Substitutions in an antibody against a GIY-YIG domain-containing protein

The target is a bacterial GIY-YIG domain-containing protein.

Target sequence: MRHSYVYILINETNTVLYIGVTNNLIKRIYQHKMKLASGFTSKYNVNKLIYYEIYEDITEAIKREKQLKGGSRKKKIDLIIKSNPNFTDLYQEIASS

Starting antibody Fv, with heavy (HC) and light (LC) chains each numbered sequentially: VH: QVQLVQSGAEVKKPGASVKVSCKASGYIIANYLMNWMRQAPGQGLEWMGWILQNEDLIKYADKFQGRVTFTLDTSISTAYMELSRLRSDDTAVYYCARLADGTTAFGYWGQGTLVTVSS VL: DVVMTQSPLSLPVTLGQPASISCRSSQSVVNINGNTNLHWYLQKPGQSPQLLIYKVSNRVSGVPDRFSGSGSGTDFTLKISRVEAEDVGVYYCMQFTDGTFTFGQGTKLEIK

A model of the two together, with the target as the first chain:
Amino acid sequence: MRHSYVYILINETNTVLYIGVTNNLIKRIYQHKMKLASGFTSKYNVNKLIYYEIYEDITEAIKREKQLKGGSRKKKIDLIIKSNPNFTDLYQEIASS
Amino acid sequence: QVQLVQSGAEVKKPGASVKVSCKASGYIIANYLMNWMRQAPGQGLEWMGWILQNEDLIKYADKFQGRVTFTLDTSISTAYMELSRLRSDDTAVYYCARLADGTTAFGYWGQGTLVTVSS
Amino acid sequence: DVVMTQSPLSLPVTLGQPASISCRSSQSVVNINGNTNLHWYLQKPGQSPQLLIYKVSNRVSGVPDRFSGSGSGTDFTLKISRVEAEDVGVYYCMQFTDGTFTFGQGTKLEIK
Repeated sequence: MRHSYVYILINETNTVLYIGVTNNLIKRIYQHKMKLASGFTSKYNVNKLIYYEIYEDITEAIKREKQLKGGSRKKKIDLIIKSNPNFTDLYQEIASS
Repeated sequence: QVQLVQSGAEVKKPGASVKVSCKASGYIIANYLMNWMRQAPGQGLEWMGWILQNEDLIKYADKFQGRVTFTLDTSISTAYMELSRLRSDDTAVYYCARLADGTTAFGYWGQGTLVTVSS
Repeated sequence: DVVMTQSPLSLPVTLGQPASISCRSSQSVVNINGNTNLHWYLQKPGQSPQLLIYKVSNRVSGVPDRFSGSGSGTDFTLKISRVEAEDVGVYYCMQFTDGTFTFGQGTKLEIK
């Protein structure tokens, strides 16, 4: 069974957020880091993975993505800090497992 | 080199307020949580909360909600903790601290500020 | 709220002998991505706390290898294989979950 992921990227200064959904988190984050995934994240250098959620159902992941996009920046930051208060790039962790 | 340098010791009467400063150097203060802890004489460490960037990104520990205020002045790389309506049991050493890179552990600590509350 | 319980609270040790400090949490401190955010600090007399071990078992650079951490779930241990005079102080475990930090009560290590 293939999982679906909702994820949040941030830039180096922790000021610009991007929210996306994918069925292959490792590949999608690699694409962002190589500037192959999105014009927005390429233009603003938004490629540090700081948060993700795992879903078995893509429909639920898309619903969550929309919910997060509709929330305030404060709500997104509060969510991230609960698990990743140092804004550590999680890519190495997921790529090595 | 990351350094946190706190303001000097203070003596206060019950009912007053105290404002402790923590000046950061070696990094951009707004990019990291600034945490505050305290330690009453002969007692353990107690987390008070954190601030990131501004007043909208603050977490206070429940015990201190309503009496403590964190502020940040990024132009001088300084964080502030103000505790109001002081009581004698607020006598403690107050610390600021920042997380070590890539961890949720406090890797950098200020030298501590003794606040004595006595009549 | 997560409660961190250390034992013993007072630990007199003969110089050169091993020491062991227990830290137990009231609930799991494993976060959603599988990390166990359990850390150990030493506060030497008259000093600020200093980080010894992060994420259960990782020594901070410069910490002697006689210090080791272990455990999982809710039960964690800090061991000192041979206590030296410079190890005197109060040891704290600390956890991070859900945006909050919680310290244990502290264990005072003394040379007897």

All structures and outcomes here are computed predictions, and none comes from an experiment.

What does HC L57D + G102E do to the starting design? The variant ranks worse. HC Leu57 originally rests against target Lys74 and Ile77, while HC Gly102 only grazes target Asn86 and Thr88. The new complex cannot be modelled reliably, but trading a hydrophobic contact for a short, charged side chain may be part of the cost.

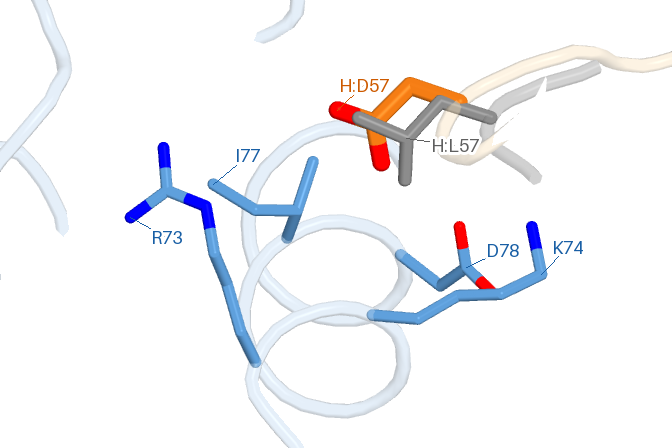
HC L57D near target Arg73, Lys74, Ile77 and Asp78, with the old side chain gray, the new one orange and target residues blue. These views use one predicted model apiece and draw its polar contacts as dashes; the description keeps to bonds found in a majority of the models.

How does HC N31S + Q53D + L57S + G102P fare? It scores far below the start, with no dependable structure. It replaces both HC Gln53, which hydrogen-bonds to target Arg73, and the hydrophobic HC Leu57, while proline may constrain the third HC loop. These effects cannot be separated.

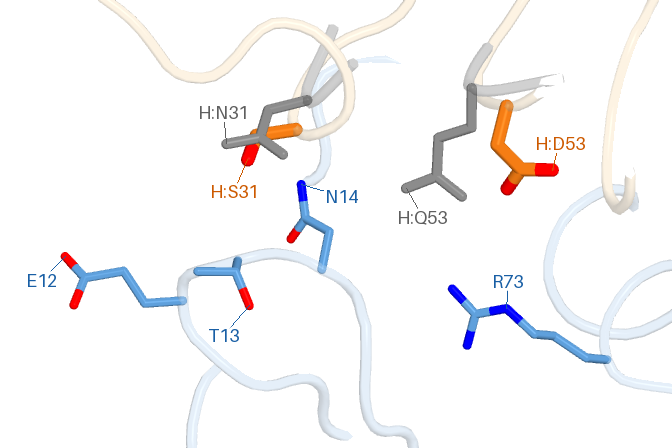
HC N31S + Q53D with target Glu12, Thr13, Asn14 and Arg73.

What about HC N31S alone? It ranks better and becomes the running best. HC Ser31 keeps the backbone hydrogen bond that asparagine makes to target Asn14, and it also packs against target Thr13 and hydrogen-bonds to that residue's backbone. A small hydroxyl side chain seems to fit this target loop closely, outweighing a lost contact between HC Leu33 and target Pro85.

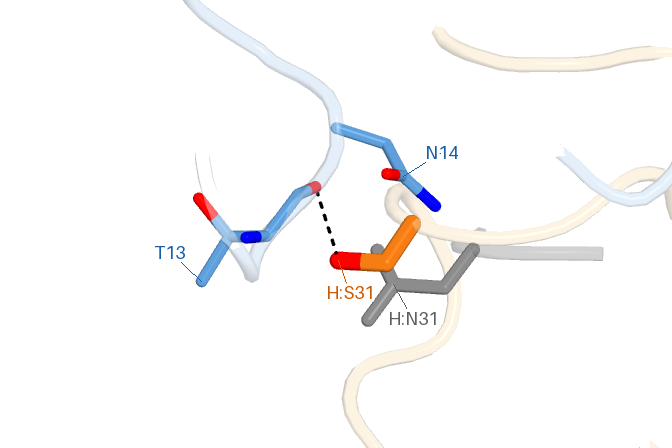
HC N31S with target Thr13 and Asn14.

With HC Ser31 carried forward, where does HC S31Q + L99S land? It falls far below the running best. Its placement on the target is uncertain, but it gives up both the serine beside target Thr13 and the leucine that covers target Pro85 and Asn86. Serine probably offers the proline ring too little nonpolar surface.

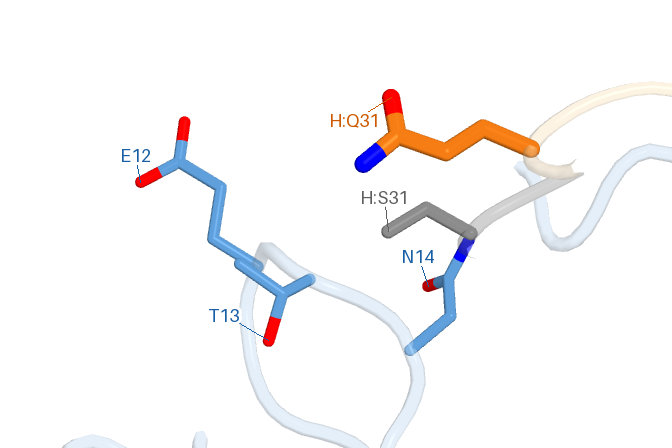
HC S31Q with target Glu12, Thr13 and Asn14.

What comes of HC W50M + Q53E + G102L with LC N31S? The variant ranks far worse and yields no trustworthy complex. In the running best, HC Trp50 lies against target Ile81, and HC Gln53 hydrogen-bonds to target Arg73 and the Asn14 backbone. The other two positions hardly reach the target, so disturbing the tryptophan or glutamine is a plausible, unproven cause.

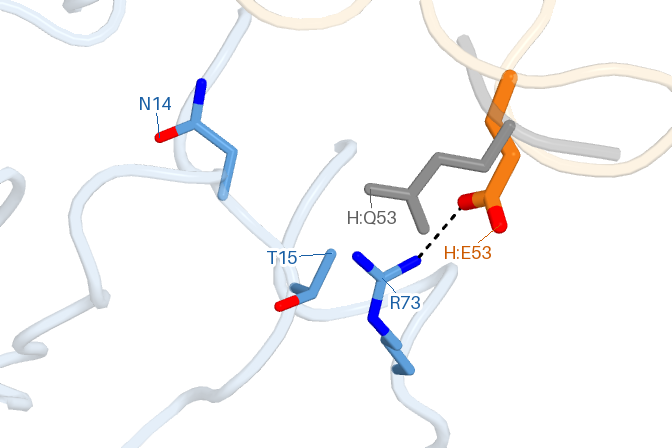
HC Q53E with target Asn14, Thr15 and Arg73.

How does HC S31D + D56S compare? It scores below the running best. HC Asp31 holds none of serine's contacts with target Thr13 and Asn14, and HC Gln53 loses its hydrogen bonds too. HC position 56 only brushes target Lys74 either way. New contacts, including a salt bridge from HC Glu55 to target Arg73, apparently do not make up for releasing the loop.

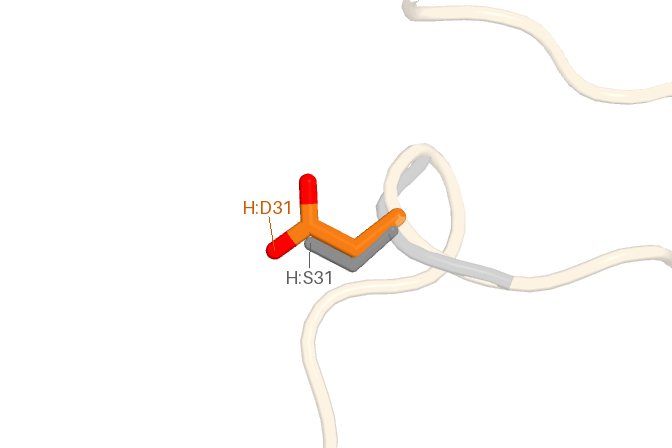
HC S31D, with the old binder laid onto the new pose and no target residue close enough to draw.

What happens with HC L52K + LC F96I? The pair ranks far worse, and its binding geometry is unresolved. HC Leu52 normally meets target Phe87, and LC Phe96 lies against target Lys82 and Pro85. A charge in the first hydrophobic contact could be costly, as could losing the ring from the second.

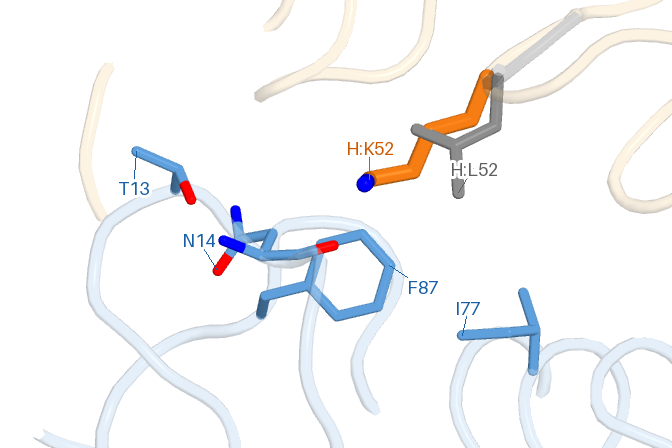
HC L52K laid onto the earlier design's pose, with target Thr13, Asn14, Ile77 and Phe87.

Where does HC L57Y + LC D98Q rank? It comes out about level with the running best and is not kept. HC Tyr57 preserves leucine's contacts with target Lys74 and Ile77, and adds packing and a hydrogen bond to target Arg73. LC position 98 stays marginal to target Lys82. Tyrosine appears to be tolerated, though the added contacts bring no net gain.

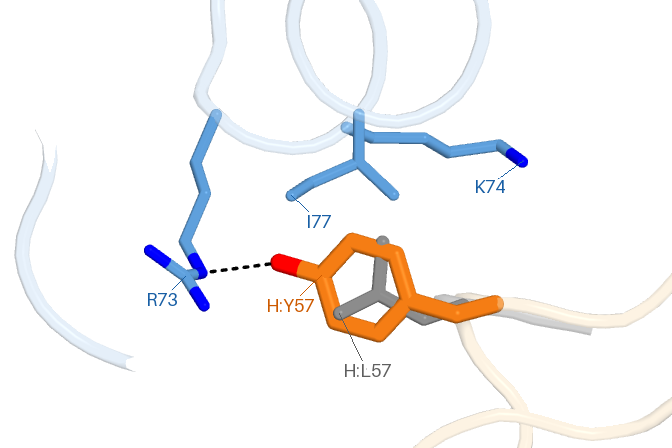
HC L57Y with target Arg73, Lys74 and Ile77.

What is the effect of HC S31G + W50F + L99D with LC F96Y? This variant scores far below the running best. Glycine removes the hydroxyl beside target Thr13, phenylalanine shrinks the ring on target Ile81, and aspartate puts charge where leucine meets target Pro85. The LC substitution adds a hydroxyl near that same proline. Without a reliable model, none can be singled out.

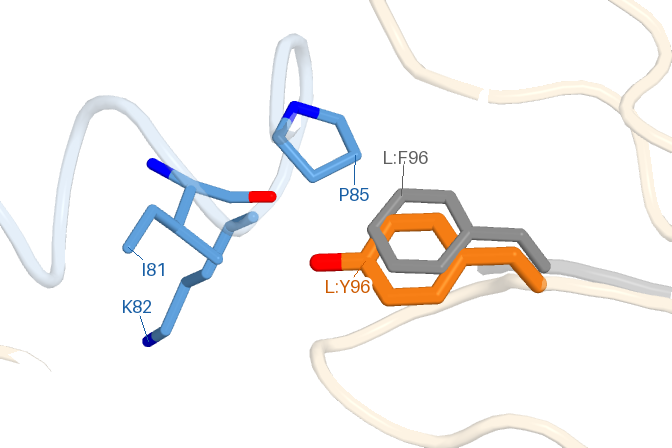
LC F96Y laid onto the earlier design's pose, with target Ile81, Lys82 and Pro85.

How does the single substitution HC N54A fare? It ranks worse. Neither asparagine nor alanine touches the target consistently here, so the contacts do not explain the result. Asparagine often stabilizes turns and might help shape the second HC loop.

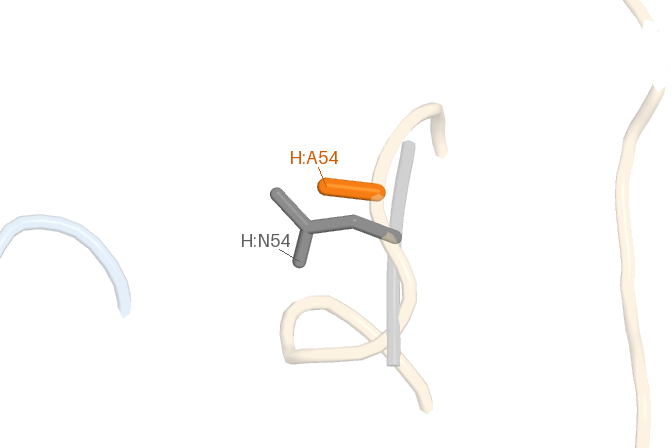
HC N54A, with no target residue near enough to draw.

What does HC S31Y + LC N31S do? It scores far below the running best and cannot be placed with confidence. LC Asn31 only skims target Ser83, whereas HC Ser31 sits closely against target Thr13 and Asn14. Tyrosine may be too bulky for that spot, although the LC substitution could also contribute.

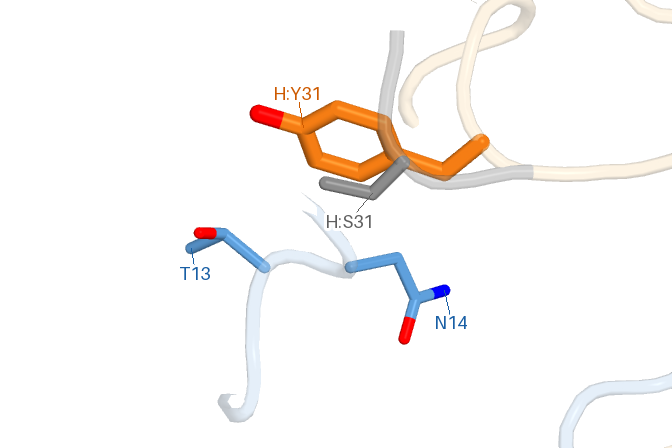
HC S31Y with target Thr13 and Asn14.

What about HC I28T + S31Q + L57D with LC G99Q? The combination ranks far worse. HC Thr28 loses a faint contact with target Thr13, and HC Gln31 hydrogen-bonds to the backbone of target Glu12 instead of Thr13. HC Asp57 exchanges packing on target Lys74 and Ile77 for a salt bridge to Arg73. LC Gln99 gains hydrogen bonds to target Asp78 and packs along its helix. The new polar contacts seem not to repay the fit that is lost.

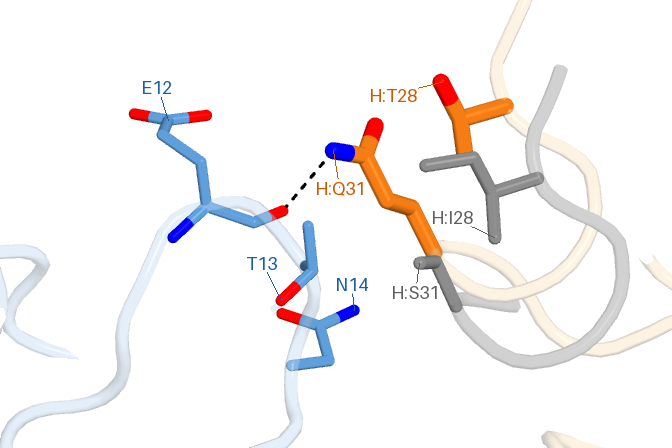
HC S31Q + I28T with target Glu12, Thr13 and Asn14.

Where does HC W50K + LC F96Q stand? It lands far below the running best, with no credible arrangement on the target. Both substitutions replace aromatic rings with flexible polar side chains, which presumably cover target Ile81 and Pro85 less well.

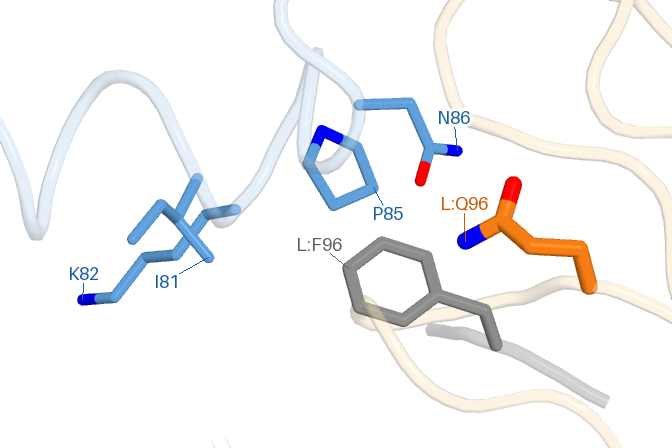
LC F96Q with target Ile81, Lys82, Pro85 and Asn86.

How does HC L33W + L99H turn out? It ranks far worse. HC Leu33 touches target Ile81 in the running best, and HC Leu99 touches target Pro85 and Asn86. Rigid rings may crowd these sites, but the modelled complex is too uncertain to tell.

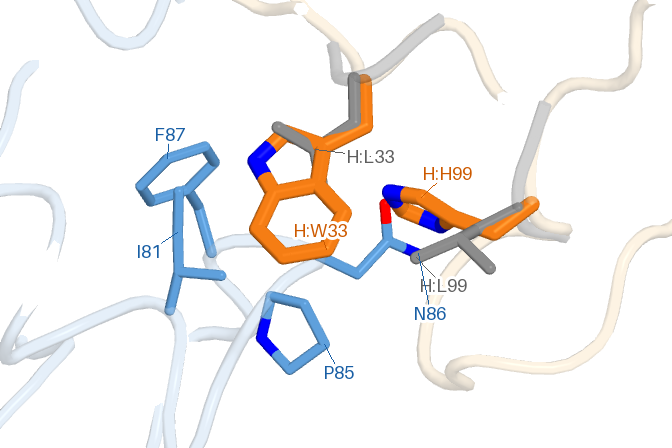
HC L33W + L99H laid onto the earlier design's pose, with target Ile81, Pro85, Asn86 and Phe87.

What follows from HC Q53P + L57Y with LC N33Y + F96Y? The variant scores above the running best, and all four substitutions are carried forward. LC Tyr33 reaches target Tyr52, Ser83 and Leu90 and hydrogen-bonds to the Tyr52 backbone, where asparagine has no lasting contact. HC Tyr57 lies along target Ile77, Asp78 and Ile81, hydrogen-bonding to Asp78. LC Tyr96 stays on target Pro85 and adds a hydrogen bond to the Ile81 backbone.

HC Pro53 gives up glutamine's hydrogen bonds, while HC Glu55 forms a salt bridge with target Arg73. Tyrosine's mix of broad surface and hydroxyl plausibly suits these partly polar sites. No single substitution can take the credit, and both HC Tyr57 and LC Tyr96 also occur in earlier variants that bring no gain.

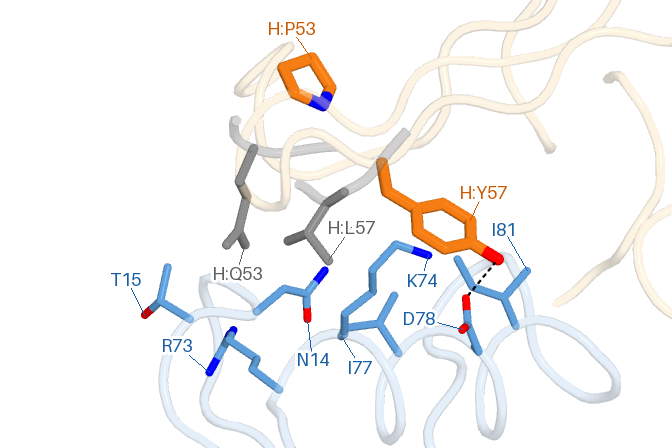
HC L57Y + Q53P with target residues including Asn14, Arg73, Ile77, Asp78 and Ile81.

On this background, what does HC E55W + LC Y96H do? It ranks better and takes over as the running best. HC Trp55 forfeits glutamate's salt bridge but still packs against target Arg73 and Ile77, extends to target Thr15 and Leu17, and hydrogen-bonds to the Asn14 backbone. Nearby, HC Leu52 gains contact with target Ile77, and HC Asn54 with target Thr15. LC His96 keeps target Pro85 but loses the hydrogen bond to Ile81. Filling the largely nonpolar patch between the target's loop, strand and helix is the likelier benefit, though neither substitution is tested alone.

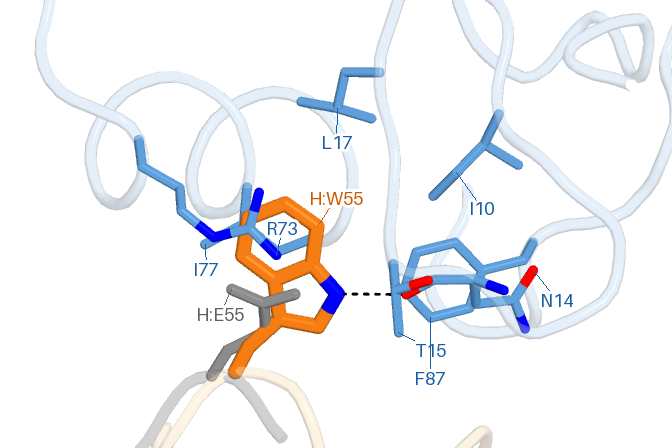
HC E55W with target residues including Asn14, Thr15, Leu17, Arg73 and Ile77.

How does HC S31N + W55D compare? It scores far below the new running best. HC Asp55 restores a salt bridge to target Arg73 and still touches Ile77, but no longer reaches Asn14, Thr15 or Leu17. HC Asn31 lacks serine's hydrogen bond to the target Thr13 backbone. Both losses may count, and charge pairing seems a poor replacement for tryptophan's coverage.

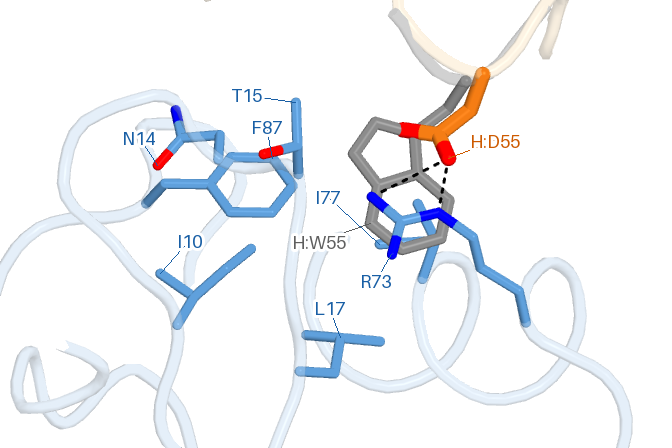
HC W55D with target residues including Asn14, Thr15, Leu17, Arg73 and Ile77.

What does HC S31G do by itself? It ranks worse. Glycine retains the backbone hydrogen bond to target Asn14 but loses the packing and hydrogen bond at target Thr13. As the only substitution, it suggests that serine's side chain contributes and that small size is not enough.

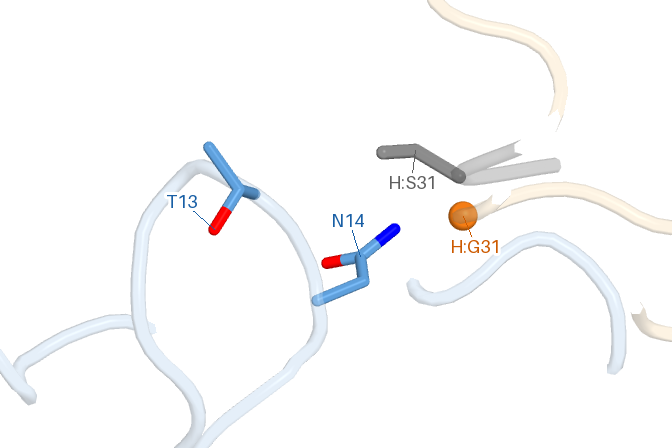
HC S31G with target Thr13 and Asn14.

The best design overall carries HC N31S + Q53P + E55W + L57Y and LC N33Y + F96H. It ranks far better than the start, and its interface is predicted with confidence.

Final sequence: VH: QVQLVQSGAEVKKPGASVKVSCKASGYIIASYLMNWMRQAPGQGLEWMGWILPNWDYIKYADKFQGRVTFTLDTSISTAYMELSRLRSDDTAVYYCARLADGTTAFGYWGQGTLVTVSS VL: DVVMTQSPLSLPVTLGQPASISCRSSQSVVNIYGNTNLHWYLQKPGQSPQLLIYKVSNRVSGVPDRFSGSGSGTDFTLKISRVEAEDVGVYYCMQHTDGTFTFGQGTKLEIK

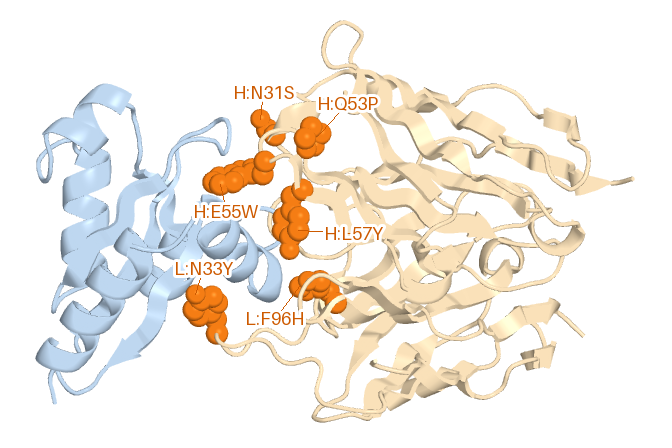
The whole final complex, with the target pale blue, the binder pale orange and side chains that differ from the start as orange spheres.

What does this target want from a binder? The predictions favor a small hydrogen-bonding side chain at HC position 31, against target Thr13 and Asn14, where serine scores above both asparagine and glycine in direct comparisons. On the evidence of combined substitutions, they also favor large aromatics that can hydrogen-bond: HC Trp55 among target Thr15, Leu17, Arg73 and Ile77, HC Tyr57 along the helix at target Asp78, and LC Tyr33 against target Tyr52 and Leu90.

They favor keeping the hydrophobic core as well, with HC Trp50 on target Ile81, HC Leu52 on target Ile77 and Phe87, and HC Leu33, HC Leu99 and a ring at LC position 96 around target Pro85. HC Asn54 is preferred to alanine. The changes to avoid, mostly inferred from variants with several substitutions, are charge or extra bulk in that core, large or acidic residues at HC position 31, and aspartate at HC positions 55 or 57, even when it gains a salt bridge to target Arg73.